The target is the small subunit of a phage terminase from Enterobacterales, possibly just one domain of it. Its binding site spans an exposed loop and the neighbouring helices.

Target sequence: MQLSPAQRHSARIEAERLLRQQQSLDTETSLHIQIVALEKDVAAAAAIESRAERMEFKRDVLLPRWMPTAQSWLEGDSVQQNPVFAWCVVWLFDTGQFDQALDWADVAIQRGQETHKR

Starting antibody Fv: VH: QVQLVQSGAEVKKPGASVKVSCKASGYTFTNYRINWMRQAPGQGLEWMGWINTYSGKATYADKFQGRVTFTLDTSISTAYMELSRLRSDDTAVYYCARGSDSSGFAFAYWGQGTLVTVSS VL: DVVMTQSPLSLPVTLGQPASISCRSSQSVVRTNGKSYLHWYLQKPGQSPQLLIYLASKRASGVPDRFSGSGSGTDFTLKISRVEAEDVGVYYCMQSYGALRTFGQGTKLEIK

Predicted complex (target, then binder):
Amino acid sequence: MQLSPAQRHSARIEAERLLRQQQSLDTETSLHIQIVALEKDVAAAAAIESRAERMEFKRDVLLPRWMPTAQSWLEGDSVQQNPVFAWCVVWLFDTGQFDQALDWADVAIQRGQETHKR
Amino acid sequence: QVQLVQSGAEVKKPGASVKVSCKASGYTFTNYRINWMRQAPGQGLEWMGWINTYSGKATYADKFQGRVTFTLDTSISTAYMELSRLRSDDTAVYYCARGSDSSGFAFAYWGQGTLVTVSS
Amino acid sequence: DVVMTQSPLSLPVTLGQPASISCRSSQSVVRTNGKSYLHWYLQKPGQSPQLLIYLASKRASGVPDRFSGSGSGTDFTLKISRVEAEDVGVYYCMQSYGALRTFGQGTKLEIK
């Protein structure tokens, strides 16, 4: 099943919002380091002008780097979405991995991300 | 230490409503949803739904849609389940439960249960 | 709805012997992470249910290692390697894959 442009836009907006929210609420050293590293990677992807090279960077560098963290979040039941997980969903959509992206988006919805899909 | 403490047993007549409370302690109440289950005497467990404790939005199992309402008082870390238009087959023990950060949406913590008896 | 079917519904076991309980879901409960969103609870007489096994095979905190879970997709098994008196109760499987949670009917374990 292919995603609409609106669905992709909504996932991106939510990922950006969660990243900013997490930065303001969390002071633990290991989580802070993780968020700083995530922000650097998000910025690095945005700085790549070629769409093809940007997609390859997301697929071959960013997803392998962050996937273990995002996958561990699938096992939790908190109502708060992890920014790493949220960005991985965006990158799965951007790289055409729609089955996994939709599966993960379903988890995000169940965990209480009702307001960001529109 | 996570605890969910429920209100005491209730005896109700058919047609009435009942409101069961679930007071949480030992964690940040608004970080985890509260699930509601029931268990009729000698029967199995039945999931009724959950409430998102941050947003206040609830999801109900189809069977209970229209008769059950979940609410919160976050100032006292308490969730409520209200069941209306009670019937004798609503006689059951009602449970609240919460998941954890690693349990795959399993219910890691349970209240002690609240017996609701509906009899003429 | 995902229907969960347990067998047997009644399980008399001799103290010290193994026990095995089956749970089958009407559809797959595995996600793309390879994990099956299937859990086991024990309800001892007069008590609330307690989480025993989560994600098919992981033991909850404080659960003895004589309890093990296995299976994937639609077919799951809970095993007790040596049944003790404190293991008496009703065992339930539950799926958390769908938005609507569903339990199996329960398996009552008793000592012969």
């Amino acid at each position: 099943m292919q995603l609409s442009p609106a669905q992709r836009h909504s996932a991106r907006i939510e990922a950006e919002r969660l990243l900013r929210q997490q930065q303001s609420l969390d002071t633990e050293t290991s989580l802070h380091i993780q968020i700083v590293a995530l922000e650097k990677d998000v910025a690095a992807a945005a700085a790549i002008e070629s769409r093809a090279e940007r997609m390859e960077f997301k697929r071959d560098v960013l997803l392998p780097r962050w996937m273990p963290t995002a996958q561990s979040w699938l096992e939790g039941d908190s109502v708060q979405q992890n920014p790493v997980f949220a960005w991985c969903v965006v990158w799965l959509f951007d790289t055409g991995q729609f089955d996994q992206a939709l599966d993960w988006a379903d988890v995000a919805i169940q965990r209480g991300q009702e307001t960001h899909k529109r | 230490q996570v605890q969910l403490v429920q209100s005491g047993a209730e005896v109700k007549k058919p047609g009435a409503s009942v409101k069961v409370s679930c007071k949480a302690s030992g964690y940040t109440f608004t970080n985890y949803r509260i699930n509601w289950m029931r268990q009729a005497p000698g029967q199995g467990l039945e999931w009724m739904g959950w409430i998102n404790t941050y947003s206040g939005k609830a999801t109900y199992a189809d069977k209970f849609q229209g008769r059950v309402t979940f609410t919160l008082d976050t100032s006292i870390s308490t969730a409520y389940m209200e069941l209306s238009r009670l019937r004798s087959d609503d006689t059951a023990v009602y449970y609240c439960a919460r998941g954890s950060d690693s349990s795959g949406f399993a219910f890691a913590y349970w209240g002690q249960g609240t017996l609701v008896t509906v009899s003429s | 709805d995902v229907v969960m079917t347990q067998s047997p519904l009644s399980l008399p076991v001799t103290l010290g012997q193994p026990a095995s309980i089956s749970c089958r879901s009407s559809q797959s409960v595995v996600r793309t992470n390879g994990k099956s969103y299937l859990h086991w609870y024990l309800q001892k007489p007069g008590q609330s249910p307690q989480l025993l096994i989560y994600l098919a095979s992981k033991r909850a905190s404080g659960v003895p290692d004589r309890f093990s879970g296995s299976g994937s997709g639609t077919d799951f098994t809970l095993k007790i390697s040596r049944v003790e008196a404190e293991d008496v109760g009703v065992y339930y499987c539950m799926q958390s894959y769908g938005a609507l949670r569903t339990f199996g009917q329960g398996t009552k374990l008793e000592i012969k």

Binder residues are labelled VH or VL and numbered sequentially along each chain; unlabelled residues belong to the target. The site is largely acidic, with E75 and D77 in the L74–Q81 stretch, and D103 and D106 on a helix that continues to Q110 and R111. All structures and binding effects here come from computation rather than measurement.

## Mutant 1: VH K57H/D101R/S102K

Benchmarked against the starting baseline, VH K57H/D101R/S102K ranks lower for predicted binding. In CDR-H3, VH D101 originally forms a backbone hydrogen bond with G76, and VH S102 grazes E75 and G76. VH K57 in CDR-H2 has no stable contact. Added positive charge might seem to suit an acidic site, but the mutant cannot be placed reliably, so the cause is unclear. The baseline stays.

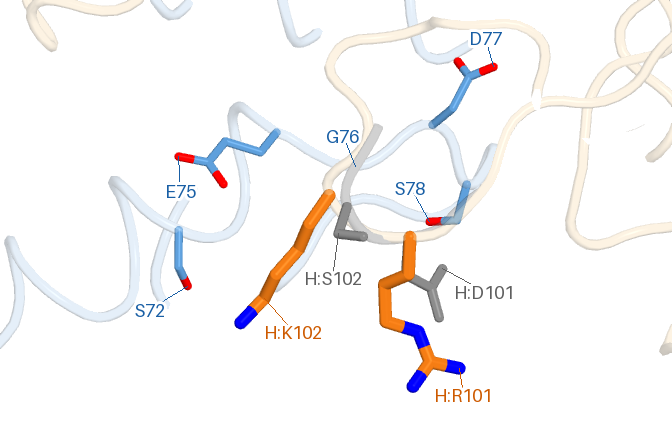
VH D101R/S102K overlaid on the baseline pose near E75, G76 and D77, with old side chains gray, new ones orange and target residues blue. Each close-up shows one of several predicted models, with close polar atoms joined by dashes; a bond that most other predictions lack is treated as absent in the text.

## Mutant 2: VH S103N and VL R31K/K58Q

Should the binder carry VH S103N and VL R31K/K58Q, its predicted affinity falls. In the baseline, VL R31 of CDR-L1 forms salt bridges with D103 and D106, VL K58 pairs with E75, and VH S103 bonds to E75 backbone to backbone. The mutant's pose is uncertain, but lysine may not reproduce arginine's broad reach, and glutamine cannot form a salt bridge. The set is dropped.

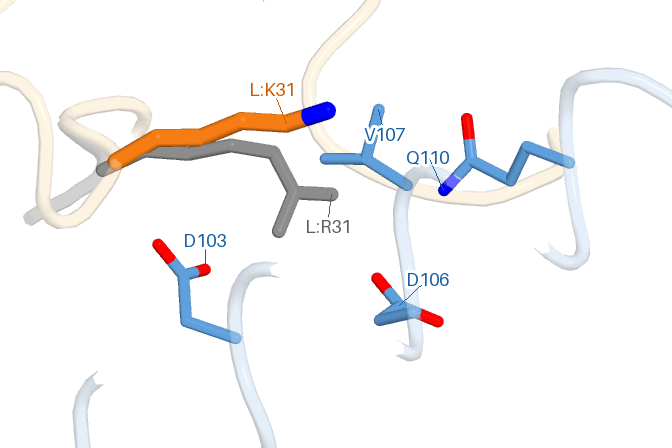
VL R31K overlaid on the baseline pose near D103, D106 and V107.

## Mutant 3: VL Y97F/A99L

VL Y97F/A99L pushes predicted binding upward. In CDR-L3, VL A99 only brushes Q110, whereas leucine packs against it. VL F97 keeps the tyrosine's backbone hydrogen bond to Q110, which needs no ring hydroxyl. Elsewhere, VH N31 loses its bond to Q80. The added packing plausibly explains the gain, though neither substitution is tested alone. This mutant becomes the baseline.

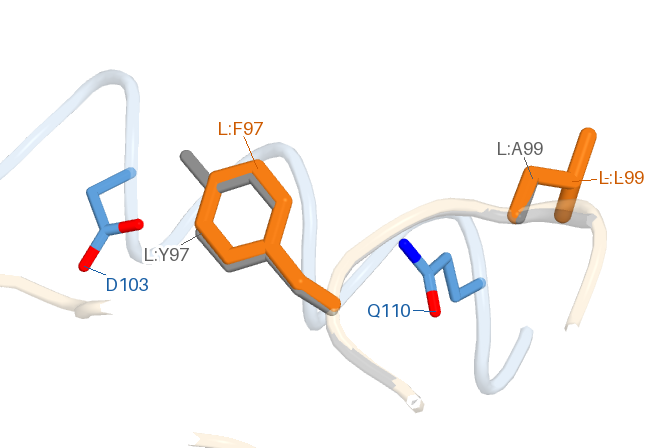
VL Y97F/A99L with D103 and Q110.

## Mutant 4: VH R33N and VL T32S

For VH R33N with VL T32S, the predicted call is sharply reduced binding. VH R33 in CDR-H1 forms a salt bridge with D77, rests on V79 and bonds to the Q110 backbone. VL T32 packs against Q100 and D103 and hydrogen-bonds to D103 and W104. No dependable pose emerges, but losing arginine's charge and length, or threonine's methyl group, could weaken these contacts. Neither substitution is kept.

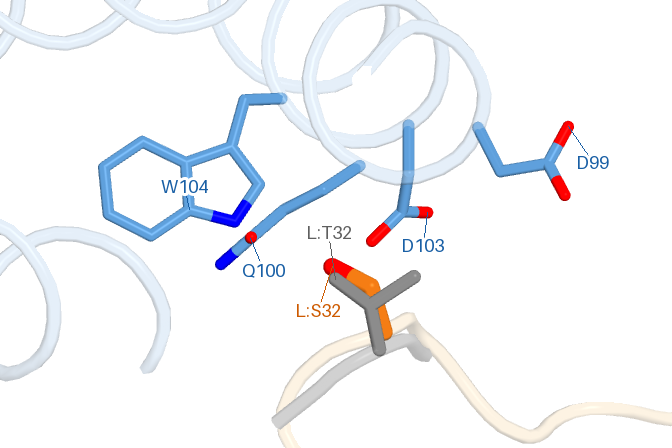
VL T32S overlaid on the baseline pose near Q100, D103 and W104.

## Mutant 5: VH A58T/F105P

In the model, VH A58T/F105P renders the binder much stickier toward the target. VH F105 in CDR-H3 lies against G76, D77 and R111, while proline only skims G76 and D77. VH position 58 has no stable contact either way.

The surrounding interface shifts. VH T30 and VH N31 gain hydrogen bonds to Q80, and VH Y54 packs against V79, while backbone bonds from VH N31, VH S100 and VH D101 to the target loop disappear. Proline may favorably restrict CDR-H3, but the contacts alone do not explain so large a gain. Both substitutions enter the baseline.

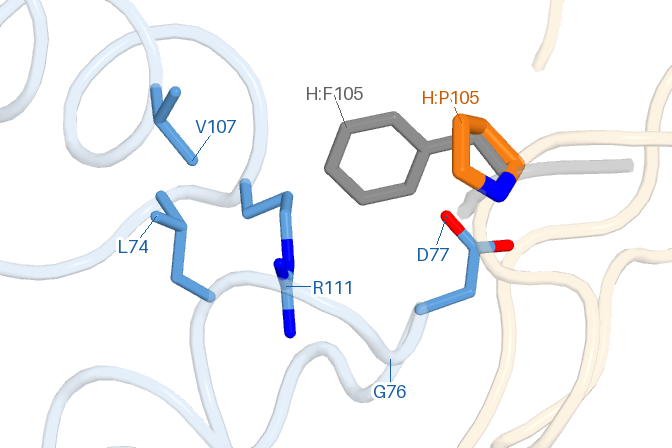
VH F105P with G76, D77 and R111.

## Mutant 6: VH T30I and VL R31H/N33Q

The expected effect of VH T30I with VL R31H/N33Q is much weaker binding. Beforehand, VH T30 bonds to Q80 through its backbone, and VL N33 lightly touches L74 and E75. The new contacts are uncertain, but VL R31H is a reasonable suspect: histidine is shorter than arginine and mostly neutral, a poor replacement for bridging D103 and D106. The baseline holds.

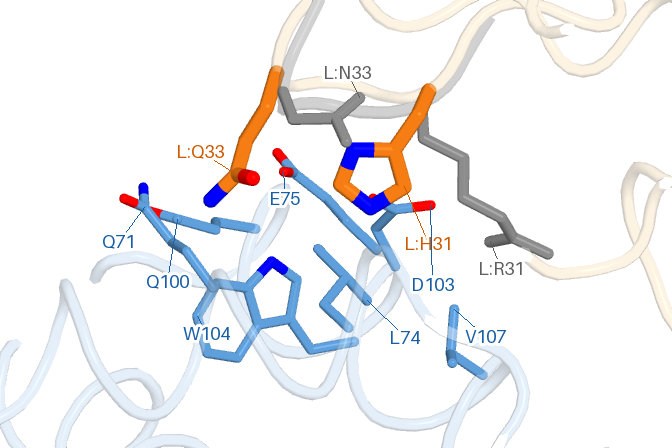
VL R31H/N33Q overlaid on the baseline pose near L74, E75, D103 and V107.

## Mutant 7: VH D101N/S103N/F107L

Compared with the baseline, VH D101N/S103N/F107L ranks higher for predicted binding. By now VH D101 only grazes E75, G76 and D77. Asparagine packs against G76 and hydrogen-bonds to the D77 backbone, perhaps because a neutral amide approaches this acidic stretch more easily. VH positions 103 and 107 make no stable contact before or after, and VH Y54 loses its packing against V79. All three substitutions carry forward.

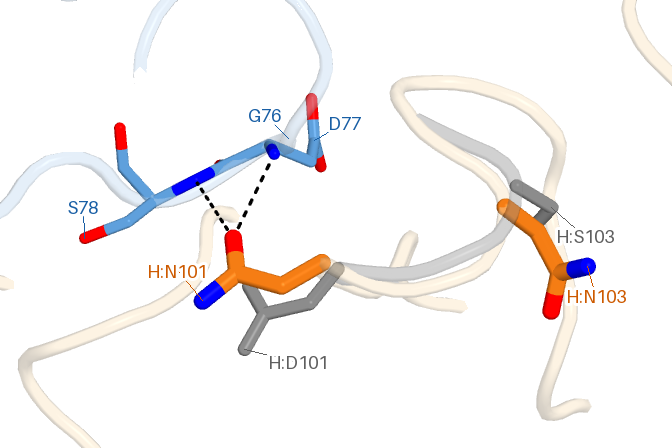
VH D101N/S103N with G76, D77 and S78.

## Mutant 8: VH S100K and VL T32Y/F97A

If the binder carries VH S100K and VL T32Y/F97A, its computed affinity drops steeply. In the baseline, VH S100 skims G76 and D77, VL T32 fits against Q100 and D103, and the VL F97 backbone bonds to Q110. Tyrosine may crowd the helix, and alanine may leave CDR-L3 less supported, but there is no trustworthy pose to confirm either idea. The mutant is discarded.

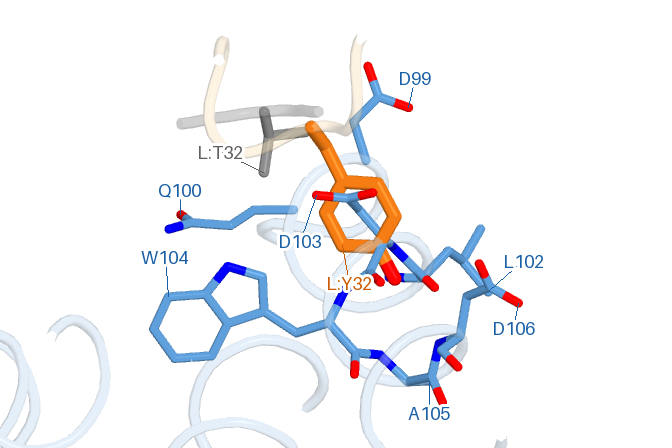
VL T32Y overlaid on the baseline pose near Q100, D103 and W104.

## Mutant 9: VH N31L and VL T32K/G98T

VH N31L with VL T32K/G98T pushes modelled binding far downward. VH N31 originally shares a backbone hydrogen bond with V79, and VL G98 just reaches Q110. Lysine removes the VL T32 hydroxyl beside D103, and replacing glycine may strain CDR-L3. With the mutant's placement unresolved, these remain inferences. The baseline is unchanged.

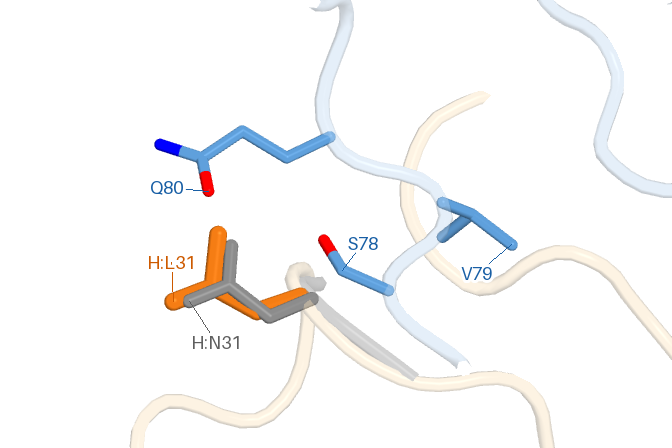
VH N31L overlaid on the baseline pose near S78, V79 and Q80.

## Mutant 10: VH N101D/L107F

For VH N101D/L107F, the prediction is greatly reduced binding. Aspartate gives up the packing and hydrogen bond of VH N101 and merely brushes E75 through S78. VH position 107 still has no stable contact. VL R101 loses a bond to Q110, while VH N52 and VH S100 gain bonds to the backbones of R111 and D77, respectively.

This double reversion retains VH S103N, so that substitution alone does not explain mutant 7's gain. Charge repulsion at VH position 101 fits both results, although VH L107 could contribute indirectly. The baseline stays.

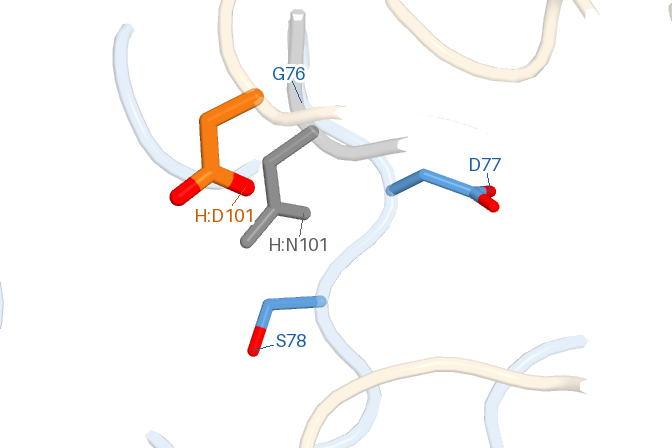
VH N101D with G76, D77 and S78.

## Mutant 11: VL T32K/L99I

As modelled, VL T32K/L99I leaves the binder far less sticky. VL K32 retains the packing against Q100 and D103 and the backbone bond to D103, but loses threonine's side-chain hydrogen bond and forms no salt bridge. VL I99 still packs against Q110. Elsewhere, VH G104 gains a backbone bond with E75 and VL N33 packs against L74, while VH Y54 loses its packing against Q81. The missing hydroxyl is a plausible cause, though it is not isolated. Neither substitution is kept.

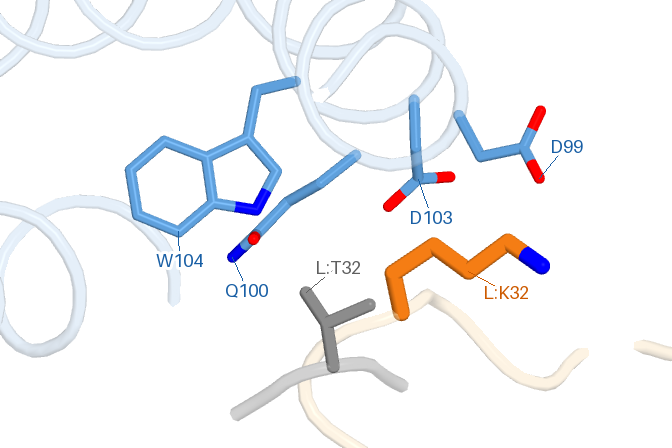
VL T32K with D99, Q100, D103 and W104.

## Mutant 12: VL R31H/L99G

The predicted effect of VL R31H/L99G is that binding gets much weaker. The mutant has no reliable pose, but histidine probably sacrifices the salt bridges of VL R31 to D103 and D106, and glycine has no side chain to replace VL L99 against Q110. Either loss could matter, and the baseline holds.

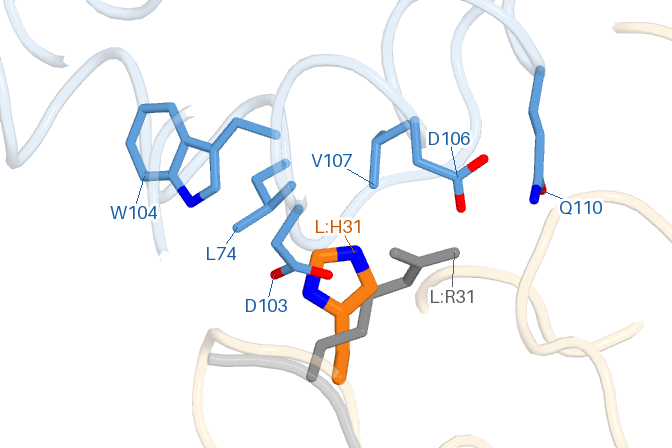
VL R31H overlaid on the baseline pose near D103, D106 and V107.

## Mutant 13: VH N101S/G104T

Set against the baseline, VH N101S/G104T ranks far lower for computed binding. Serine may be too short to reproduce the contacts of VH N101 with G76 and D77. VH G104 lightly touches E75 through D77, where a branched threonine could crowd the target or distort CDR-H3. The new geometry is uncertain, and the mutant is dropped.

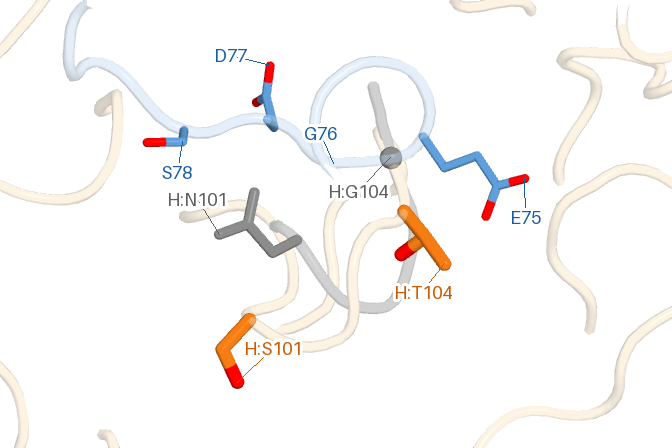
VH N101S/G104T overlaid on the baseline pose near E75, G76 and D77.

## Mutant 14: VH G104A and VL K35R

Should the binder carry VH G104A and VL K35R, its affinity is expected to fall sharply. Both look conservative, yet VH G104 may need a backbone shape that alanine disfavors, and arginine may not fit the salt bridge that VL K35 makes with E75. No dependable pose distinguishes these explanations. Neither substitution carries forward.

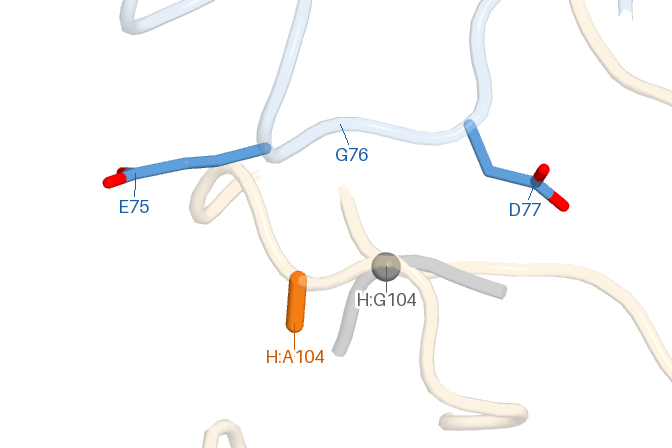
VH G104A overlaid on the baseline pose near E75, G76 and D77.

## The resulting design

Mutant 7 is the best overall, combining VH A58T/D101N/S103N/F105P/F107L with VL Y97F/A99L. Its predicted binding is far better than the starting design's, and its interface is modelled with confidence.

Final sequence: VH: QVQLVQSGAEVKKPGASVKVSCKASGYTFTNYRINWMRQAPGQGLEWMGWINTYSGKTTYADKFQGRVTFTLDTSISTAYMELSRLRSDDTAVYYCARGSNSNGPALAYWGQGTLVTVSS VL: DVVMTQSPLSLPVTLGQPASISCRSSQSVVRTNGKSYLHWYLQKPGQSPQLLIYLASKRASGVPDRFSGSGSGTDFTLKISRVEAEDVGVYYCMQSFGLLRTFGQGTKLEIK

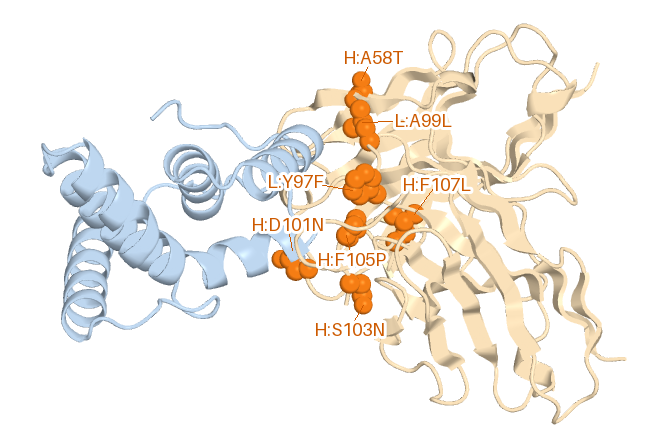
The final complex, with the target pale blue, the binder pale orange and side chains that differ from the start as orange spheres.

Along the target's helix, the predictions favor arginine at VL 31 for D103 and D106, a small hydroxyl-bearing threonine at VL 32 for D103, and leucine at VL 99 against Q110. VL R101 and the VL F97 backbone also bond to Q110.

Around the target's loop, they favor keeping VH R33 opposite D77 and VL K35 opposite E75, with a neutral amide at VH 101. VH N31, VH Y32, VH N52 and VH Y54 line the stretch from D77 to Q81. Glycine at VH 104 and proline at VH 105 may help by shaping CDR-H3.

Because every mutant combines substitutions, these individual preferences are inferred. The predictions argue against shortening the interface arginines, replacing VL T32, enlarging VH G104 or restoring aspartate at VH 101. They favor preserving well-placed positive charges over simply adding more, even on this acidic site.